Mutational analysis of a nanobody designed against a DUF4365 domain-containing protein

The target is a DUF4365 domain-containing protein from a Chloroflexota bacterium. The site comprises a helix of mixed charged and nonpolar residues, the loop that follows it, and a neighbouring patch of prolines and phenylalanines.

Target sequence: MAITNTQQGVITEAEFAKIAILTSNGRLVPTRALADDDRRDFEIHIRRHFRESLAVQVKTTKQLRLHGRSRVLQINFRVKAPLVSDEHLYYFLAHFDIKAMGYTDPVFLVPSPFFHKHAVHLVSRGIIQLQFKASMEPNAKGMWTPFASPQAELGARILEILKSGFSVQLGLAPTVAELIGLPGVVWLQRPMPAPASRRSLAA

Starting nanobody sequence: QVQLQESGGGLVQAGGSLRLSCAVSGIISSIIAVYWYRQAPGKQRELVAIITSKGYEFYADSAKGRFTISRDNTKNTVYLQMDNLKPEDTAVYYCNARGPYGVYWGQGTQVTVSS

The two are predicted to dock like this:
Amino acid sequence: MAITNTQQGVITEAEFAKIAILTSNGRLVPTRALADDDRRDFEIHIRRHFRESLAVQVKTTKQLRLHGRSRVLQINFRVKAPLVSDEHLYYFLAHFDIKAMGYTDPVFLVPSPFFHKHAVHLVSRGIIQLQFKASMEPNAKGMWTPFASPQAELGARILEILKSGFSVQLGLAPTVAELIGLPGVVWLQRPMPAPASRRSLAA
Amino acid sequence: QVQLQESGGGLVQAGGSLRLSCAVSGIISSIIAVYWYRQAPGKQRELVAIITSKGYEFYADSAKGRFTISRDNTKNTVYLQMDNLKPEDTAVYYCNARGPYGVYWGQGTQVTVSS
């Protein structure tokens, strides 16, 4: 029995919300925007804590590729420009196994500045094509590997992000200056900082 | 870039206590959270506790009420205090430091709880 792409979206988004709630021991509140003009599936806050939220875009596939013995998660999609980067915006990427009725581990939770820097494939006539391709093997070595984890850790990972604060992440992180020049990518900040004032601290 | 060294493991009787240490060195300014994991033989790695750079603590259900994560910023060391230990707590314990775009693992320390 084949489900539609719209039905798959509903199922996979519901699975994300379920796992976020359960793996945070009920501390996370996923919410959905009534009008989704910002291309996000959820805004997530900690119950009774309203100052910080995490916006999440859920991207899934029901296909899992094999290259030899390696499982590879590949997700391609297109969005209308502009593509907004913000440290409060993350992509969740996973394989959803219809027969098992759930995600396959690992899942990926990637901050949008990093995702947009590395997944933007082509920008043409106001359309941005994104490609995500990551090994799912436990000993994988690649740029996406730091963002991989078992789905059982999803709630804890989101709590860690929300409770660590934003703007203190340095080292190999792109600077504001490095992100300003990316085609079709803008920073959304309140207010937008001057480029020279957002230098990365030394790694 | 970042190096982690666990210590404090060993053999302990059931009901006893241990304090594990995770010393963090190298370029530590990018670390936003430190996680403790454990892995028993033949089982998958299991999250135990998290402490963030702002001091927020998270505990997995298996650690509930018995384990306490803490840190000493003057020593760049994160601790896992484990009380009322049970044989099922026997595992290799790993610390993991997370930055915004990278993670770093220690080599692990063995904890063995005898009945």

All structures and binding outcomes here are predicted, and none is measured. Residues are numbered sequentially along each chain, not by an antibody scheme. Initially, the binder's CDR1, CDR2 and framework meet the target from Glu153 to Ser164, while CDR3 reaches target Pro111, Phe114, Pro146 and Phe147. Each mutant is made from the running best and compared with it.

If we introduce lysine in place of Ser53 in CDR2, what we see is tighter predicted binding. The serine only grazes target Ser164, and the lysine has no stable partner. Binder Ile32 also loses its backbone hydrogen bond to target Ser164, and binder Thr52 its packing against target Glu160, so the contacts do not explain the gain. Lys53 is carried forward.

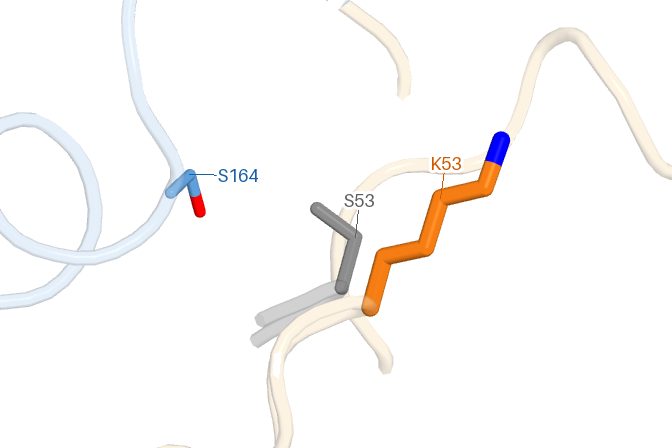
Lysine in place of Ser53 near target Ser164, with the old side chain gray, the new one orange and target residues blue. These views use one predicted model apiece and draw its polar contacts as dashes; the text counts only contacts that most of the models share.

It is alanine in place of Tyr56 with isoleucine in place of Phe58, both in CDR2, that is evaluated next, and the mutant is predicted to bind about as tightly as the running best. Ala56 keeps contact with target Lys163 but gives up Leu159 and a hydrogen bond to Arg27. The binder shifts, and Ile58 meets target Leu159, Glu160 and Lys163, where phenylalanine covered Ala156 and Leu159. This repacking may offset the missing rings. Neither mutation is kept.

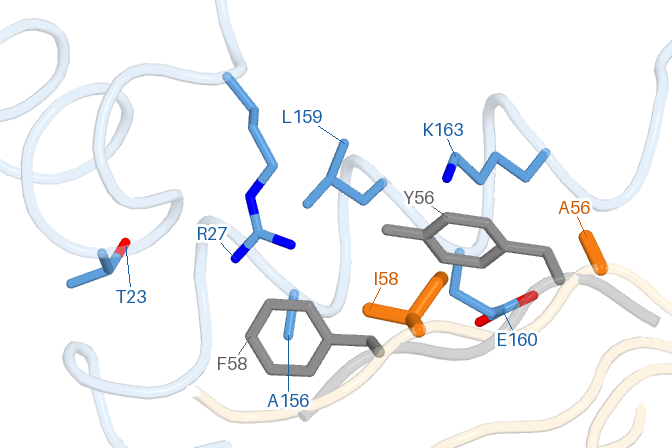
Alanine in place of Tyr56 and isoleucine in place of Phe58, with target Arg27, Leu159 and Lys163.

If glutamate were put in place of Phe58, predicted binding would be severely compromised. The ring lies against target Ala156 and Leu159, whereas the mutant cannot be placed reliably. A carboxylate is probably costly to bury on this nonpolar surface.

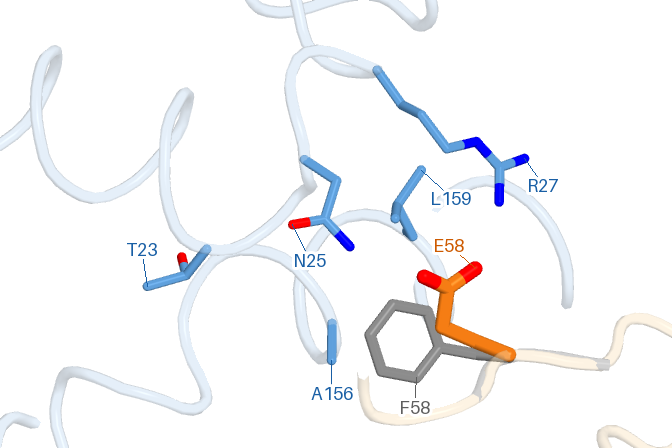
Glutamate in place of Phe58, with target Ala156 and Leu159.

If the binder takes on isoleucine in place of both Thr52 and Tyr56, its modelled engagement is greatly impaired. Thr52 skims target Glu160, Lys163 and Ser164, and Tyr56 hydrogen-bonds to target Arg27, but the mutant yields no dependable complex. Removing two hydroxyls beside charged residues may be responsible, though the mutations cannot be judged separately.

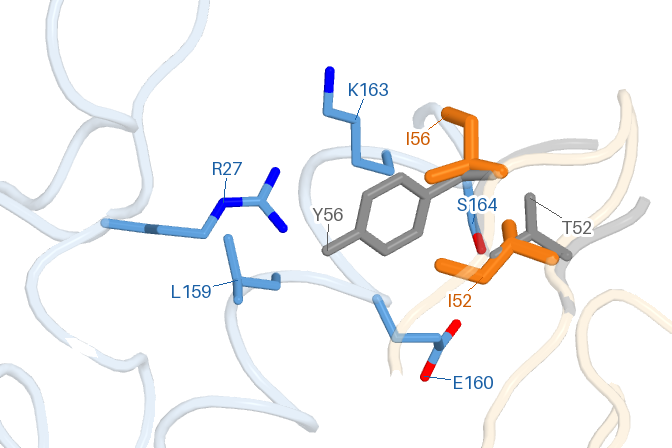
Isoleucine in place of Thr52 and Tyr56, with target Arg27, Glu160 and Lys163.

If we introduce asparagine in place of Thr52, we see tighter computed binding. Where threonine makes only glancing contact, Asn52 rests against target Glu160 and hydrogen-bonds to it and to the backbone of target Lys163. Binder Tyr56 also gains contact with Glu160. The longer amide side chain seems to reach polar partners that threonine cannot. Asn52 joins Lys53 in the running best.

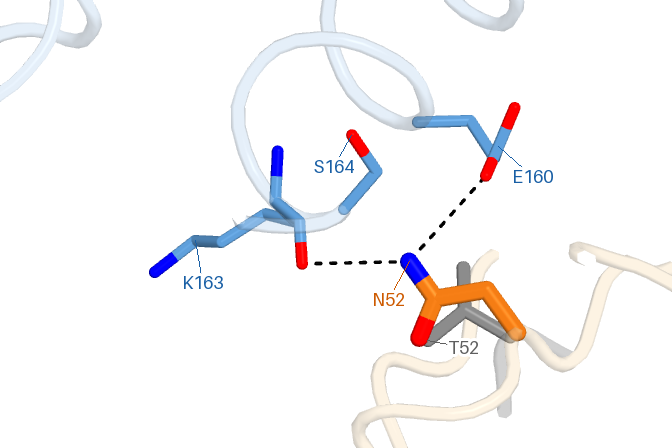
Asparagine in place of Thr52, with target Glu160, Lys163 and Ser164.

Phenylalanine in place of Tyr56 is evaluated with leucine in place of Gly99 in CDR3, and the result is predicted to be a far tighter binder. Phe56 covers target Leu159, Glu160 and Lys163 as does the tyrosine, which by now lacks its bond to Arg27. Leu99 makes no lasting contact. Binder Arg98 trades a hydrogen bond to the backbone of target Pro146 for a salt bridge with target Glu160, against which binder Ile50 now also packs. Replacing glycine may stiffen CDR3, and an unpaired hydroxyl may be better removed, but neither mutation can be credited alone. Both are carried forward.

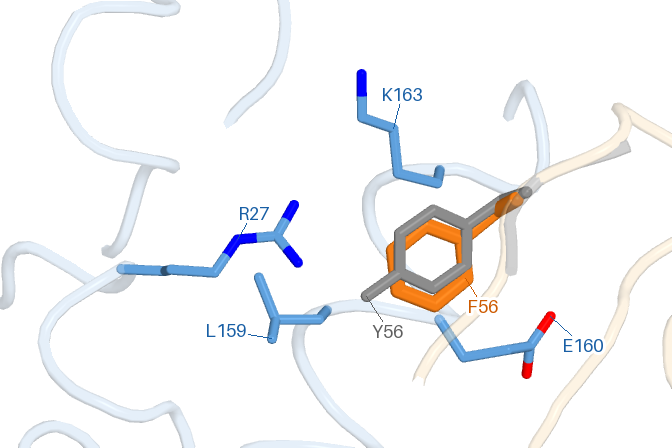
Phenylalanine in place of Tyr56, with target Leu159, Glu160 and Lys163.

If methionine were put in place of Phe56 and isoleucine in place of Arg98, binding would be expected to suffer badly. No reliable complex emerges. Isoleucine cannot maintain the salt bridge to target Glu160, and methionine offers no flat ring to the helix; either loss could matter.

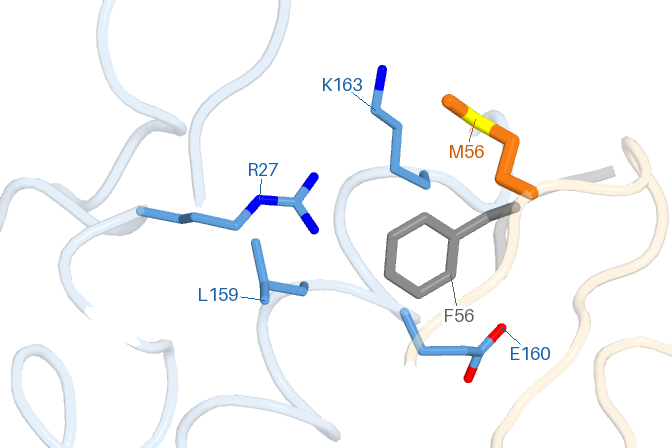
Methionine in place of Phe56, with target Leu159, Glu160 and Lys163.

If the binder takes on leucine in place of Tyr101 in CDR3, its predicted engagement is strongly impaired. Tyrosine spans target Pro111 and Phe114, while leucine reaches only Phe114. Binder Arg98 returns to target Pro146 and Arg157, and both its salt bridge and the packing of binder Ile50 with target Glu160 disappear. The tyrosine may therefore help position the whole loop.

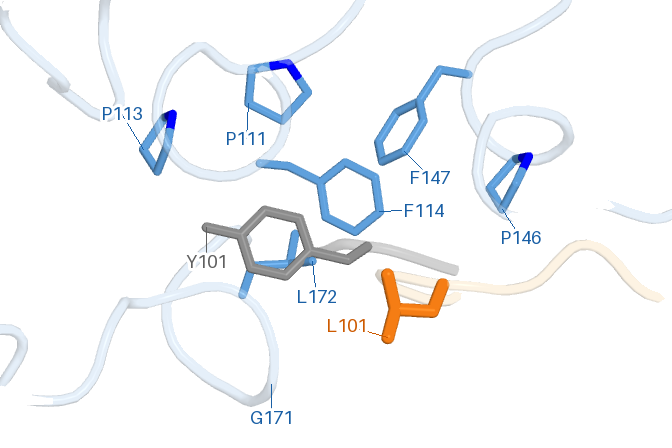
Leucine in place of Tyr101, with target Pro111 and Phe114.

If we introduce leucine in place of both Ile32 in CDR1 and Val103 in CDR3, we see much looser modelled binding. Position 32 stays peripheral, brushing target Glu160 but no longer Ser164 or Gln169. Leu103 retains the valine's contact with target Pro146 and adds Phe147. These modest changes do not account for the decline.

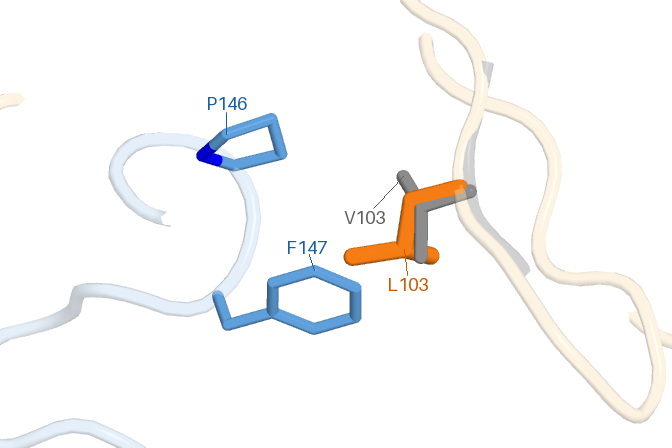
Leucine in place of Val103, with target Pro146 and Phe147.

It is phenylalanine in place of both Tyr101 and Val103 that is evaluated here, and the mutant is computed to bind far more loosely than the running best. The binder moves, and residue 101 leaves target Pro111 and Phe114 for Pro113, Pro174 and Trp187. Phe103 adds target Phe147 to Pro146, and binder Leu47 gains a backbone hydrogen bond to target Glu153. The lost hydroxyl or the added bulk may displace CDR3 from a better position.

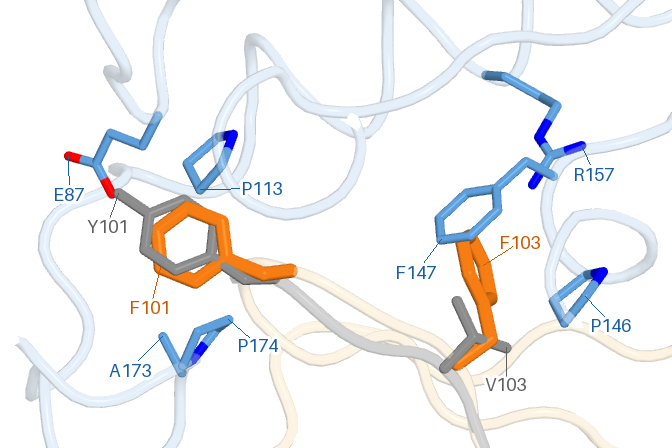
Phenylalanine in place of Tyr101 and Val103, with target Pro113, Pro146, Phe147 and Pro174.

If histidine were put in place of Asn52, predicted binding would be heavily compromised. Asparagine hydrogen-bonds to the side chain of target Glu160 and the backbones of Glu160 and Lys163, whereas the mutant has no well-defined placement. Although polar, the larger ring probably cannot reproduce that geometry.

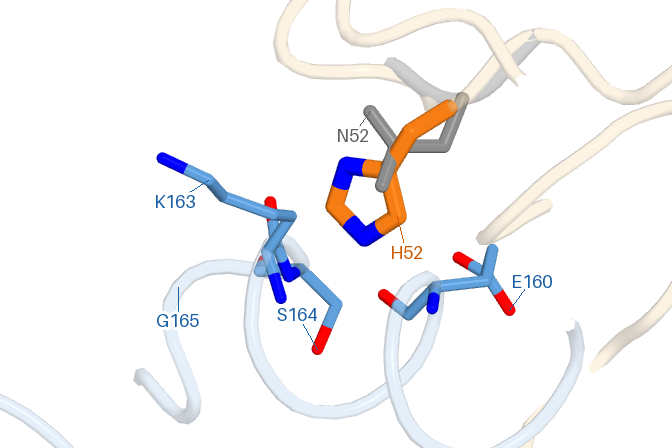
Histidine in place of Asn52, with target Glu160 and Lys163.

If the binder takes on leucine in place of Lys54 in CDR2, its engagement is expected to weaken sharply. Lysine lies against target Ser164, just past the helix, and with leucine the bound arrangement becomes uncertain. A branched, nonpolar side chain may suit this polar edge poorly.

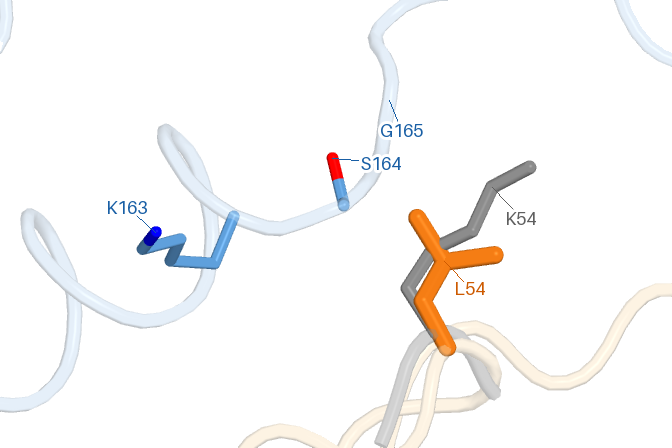
Leucine in place of Lys54, with target Lys163, Ser164 and Gly165.

If we introduce glycine in place of Tyr35 in CDR1 and valine in place of Phe56, what we see is far looser predicted binding. Tyr35 lies across target Arg157 and Glu160 and hydrogen-bonds to the latter, while Phe56 covers the adjoining helix surface. The mutant finds no convincing fit, plausibly because so much packing is removed, although each mutation's share is unknown.

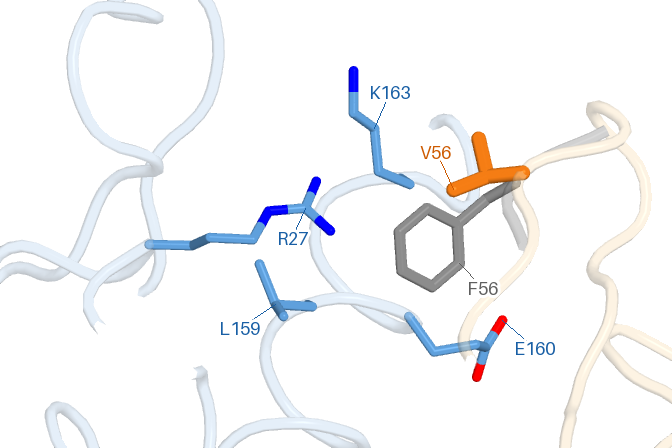
Valine in place of Phe56, with target Leu159, Glu160 and Lys163.

Leucine in place of Pro100 in CDR3 is the mutation evaluated, and the result is modelled as a looser binder than the running best. Both residues lightly touch target Pro111 and Phe147, with leucine brushing Val168 instead of Gln169. The contacts explain little; proline may help by restraining the loop.

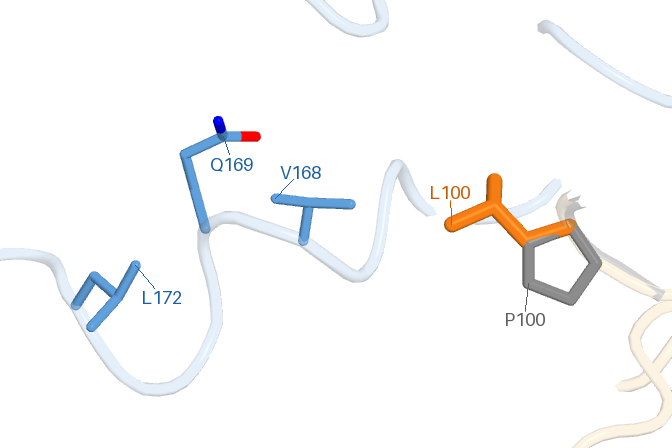
Leucine in place of Pro100, with target Val168, Gln169 and Leu172.

If tyrosine were put in place of Lys53, computed binding would be greatly compromised. Lysine here only skims target Gln169, whereas tyrosine contacts target Ser164 and Leu170 and hydrogen-bonds to the Ser164 backbone. However, the binder shifts, so that its Asn52 loses the bond to target Lys163 and its Tyr101 leaves target Pro111. The new contacts appear to come at the expense of more useful ones.

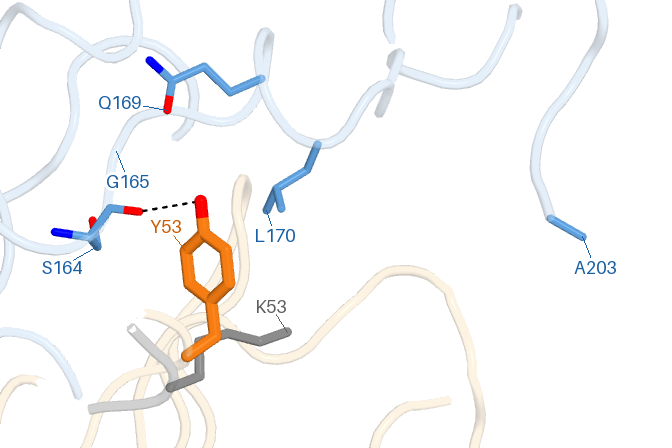
Tyrosine in place of Lys53, with target Ser164, Gln169 and Leu170.

If the binder takes on leucine in place of Phe56, its predicted engagement is severely impaired. The ring's packing against target Leu159, Glu160 and Lys163 gives way to an ill-defined complex. Hydrophobicity alone seems insufficient in this arrangement; the earlier tolerance of alanine comes with different neighbours and a shifted binder.

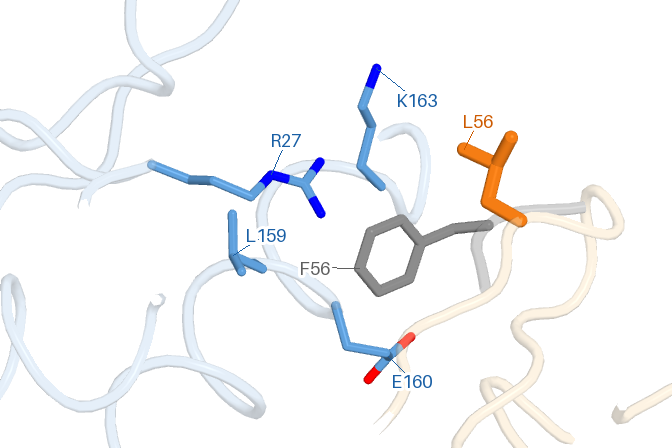
Leucine in place of Phe56, with target Leu159, Glu160 and Lys163.

If we introduce proline in place of Phe58, we see much looser computed binding. The mutant has no trustworthy placement. Proline probably cannot cover target Ala156 and Leu159 as phenylalanine does, and it may also distort the binder's backbone.

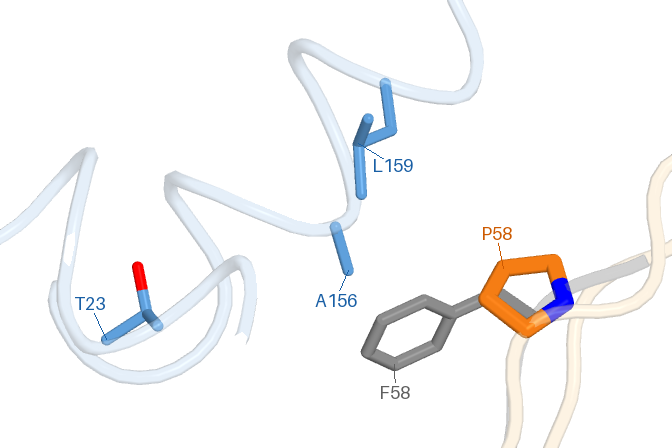
Proline in place of Phe58, with target Ala156 and Leu159.

The best design overall has asparagine in place of Thr52, lysine in place of Ser53, phenylalanine in place of Tyr56 and leucine in place of Gly99. It is predicted to bind far more tightly than the starting nanobody, with a confidently modelled interface.

Final sequence: QVQLQESGGGLVQAGGSLRLSCAVSGIISSIIAVYWYRQAPGKQRELVAIINKKGFEFYADSAKGRFTISRDNTKNTVYLQMDNLKPEDTAVYYCNARLPYGVYWGQGTQVTVSS

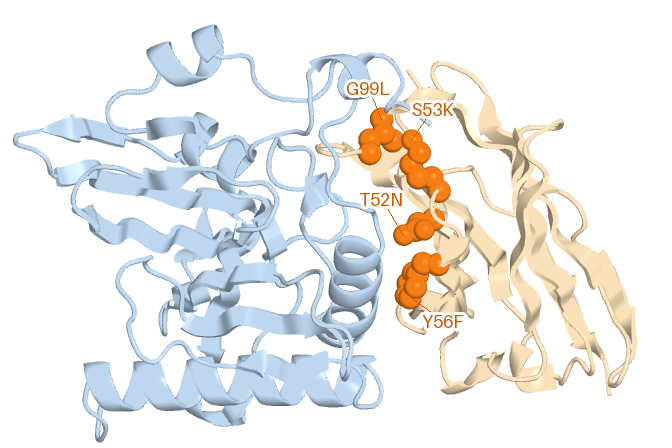
The whole final complex, with the target pale blue, the binder pale orange and side chains that differ from the start as orange spheres.

The predictions favor a binder that surrounds target Glu160, with hydrogen bonds from Tyr35 and the compact amide of Asn52, a salt bridge from Arg98, and packing from Ala33 and Ile50. Beside these, phenylalanines at binder positions 56 and 58 cover the helix around target Ala156, Leu159 and Lys163, while framework Tyr37 and Leu47 meet target Glu153. In CDR3, the preference is for tyrosine at 101 against target Pro111 and Phe114, with proline at 100 and valine retained at 103 against target Pro146. Lysines suit binder positions 53 and 54 at the rim, whereas Leu99 is supported only in combination with Phe56.

The predictions argue against glutamate or proline at binder position 58, histidine at 52, tyrosine at 53, and leucine at 54, 56, 100 or 101. Larger residues at 103 also fare poorly, though they are tested only alongside other mutations. Overall, the models favor preserving the arrangement around target Glu160 and the seating of binder Tyr101 over adding contacts at the edges.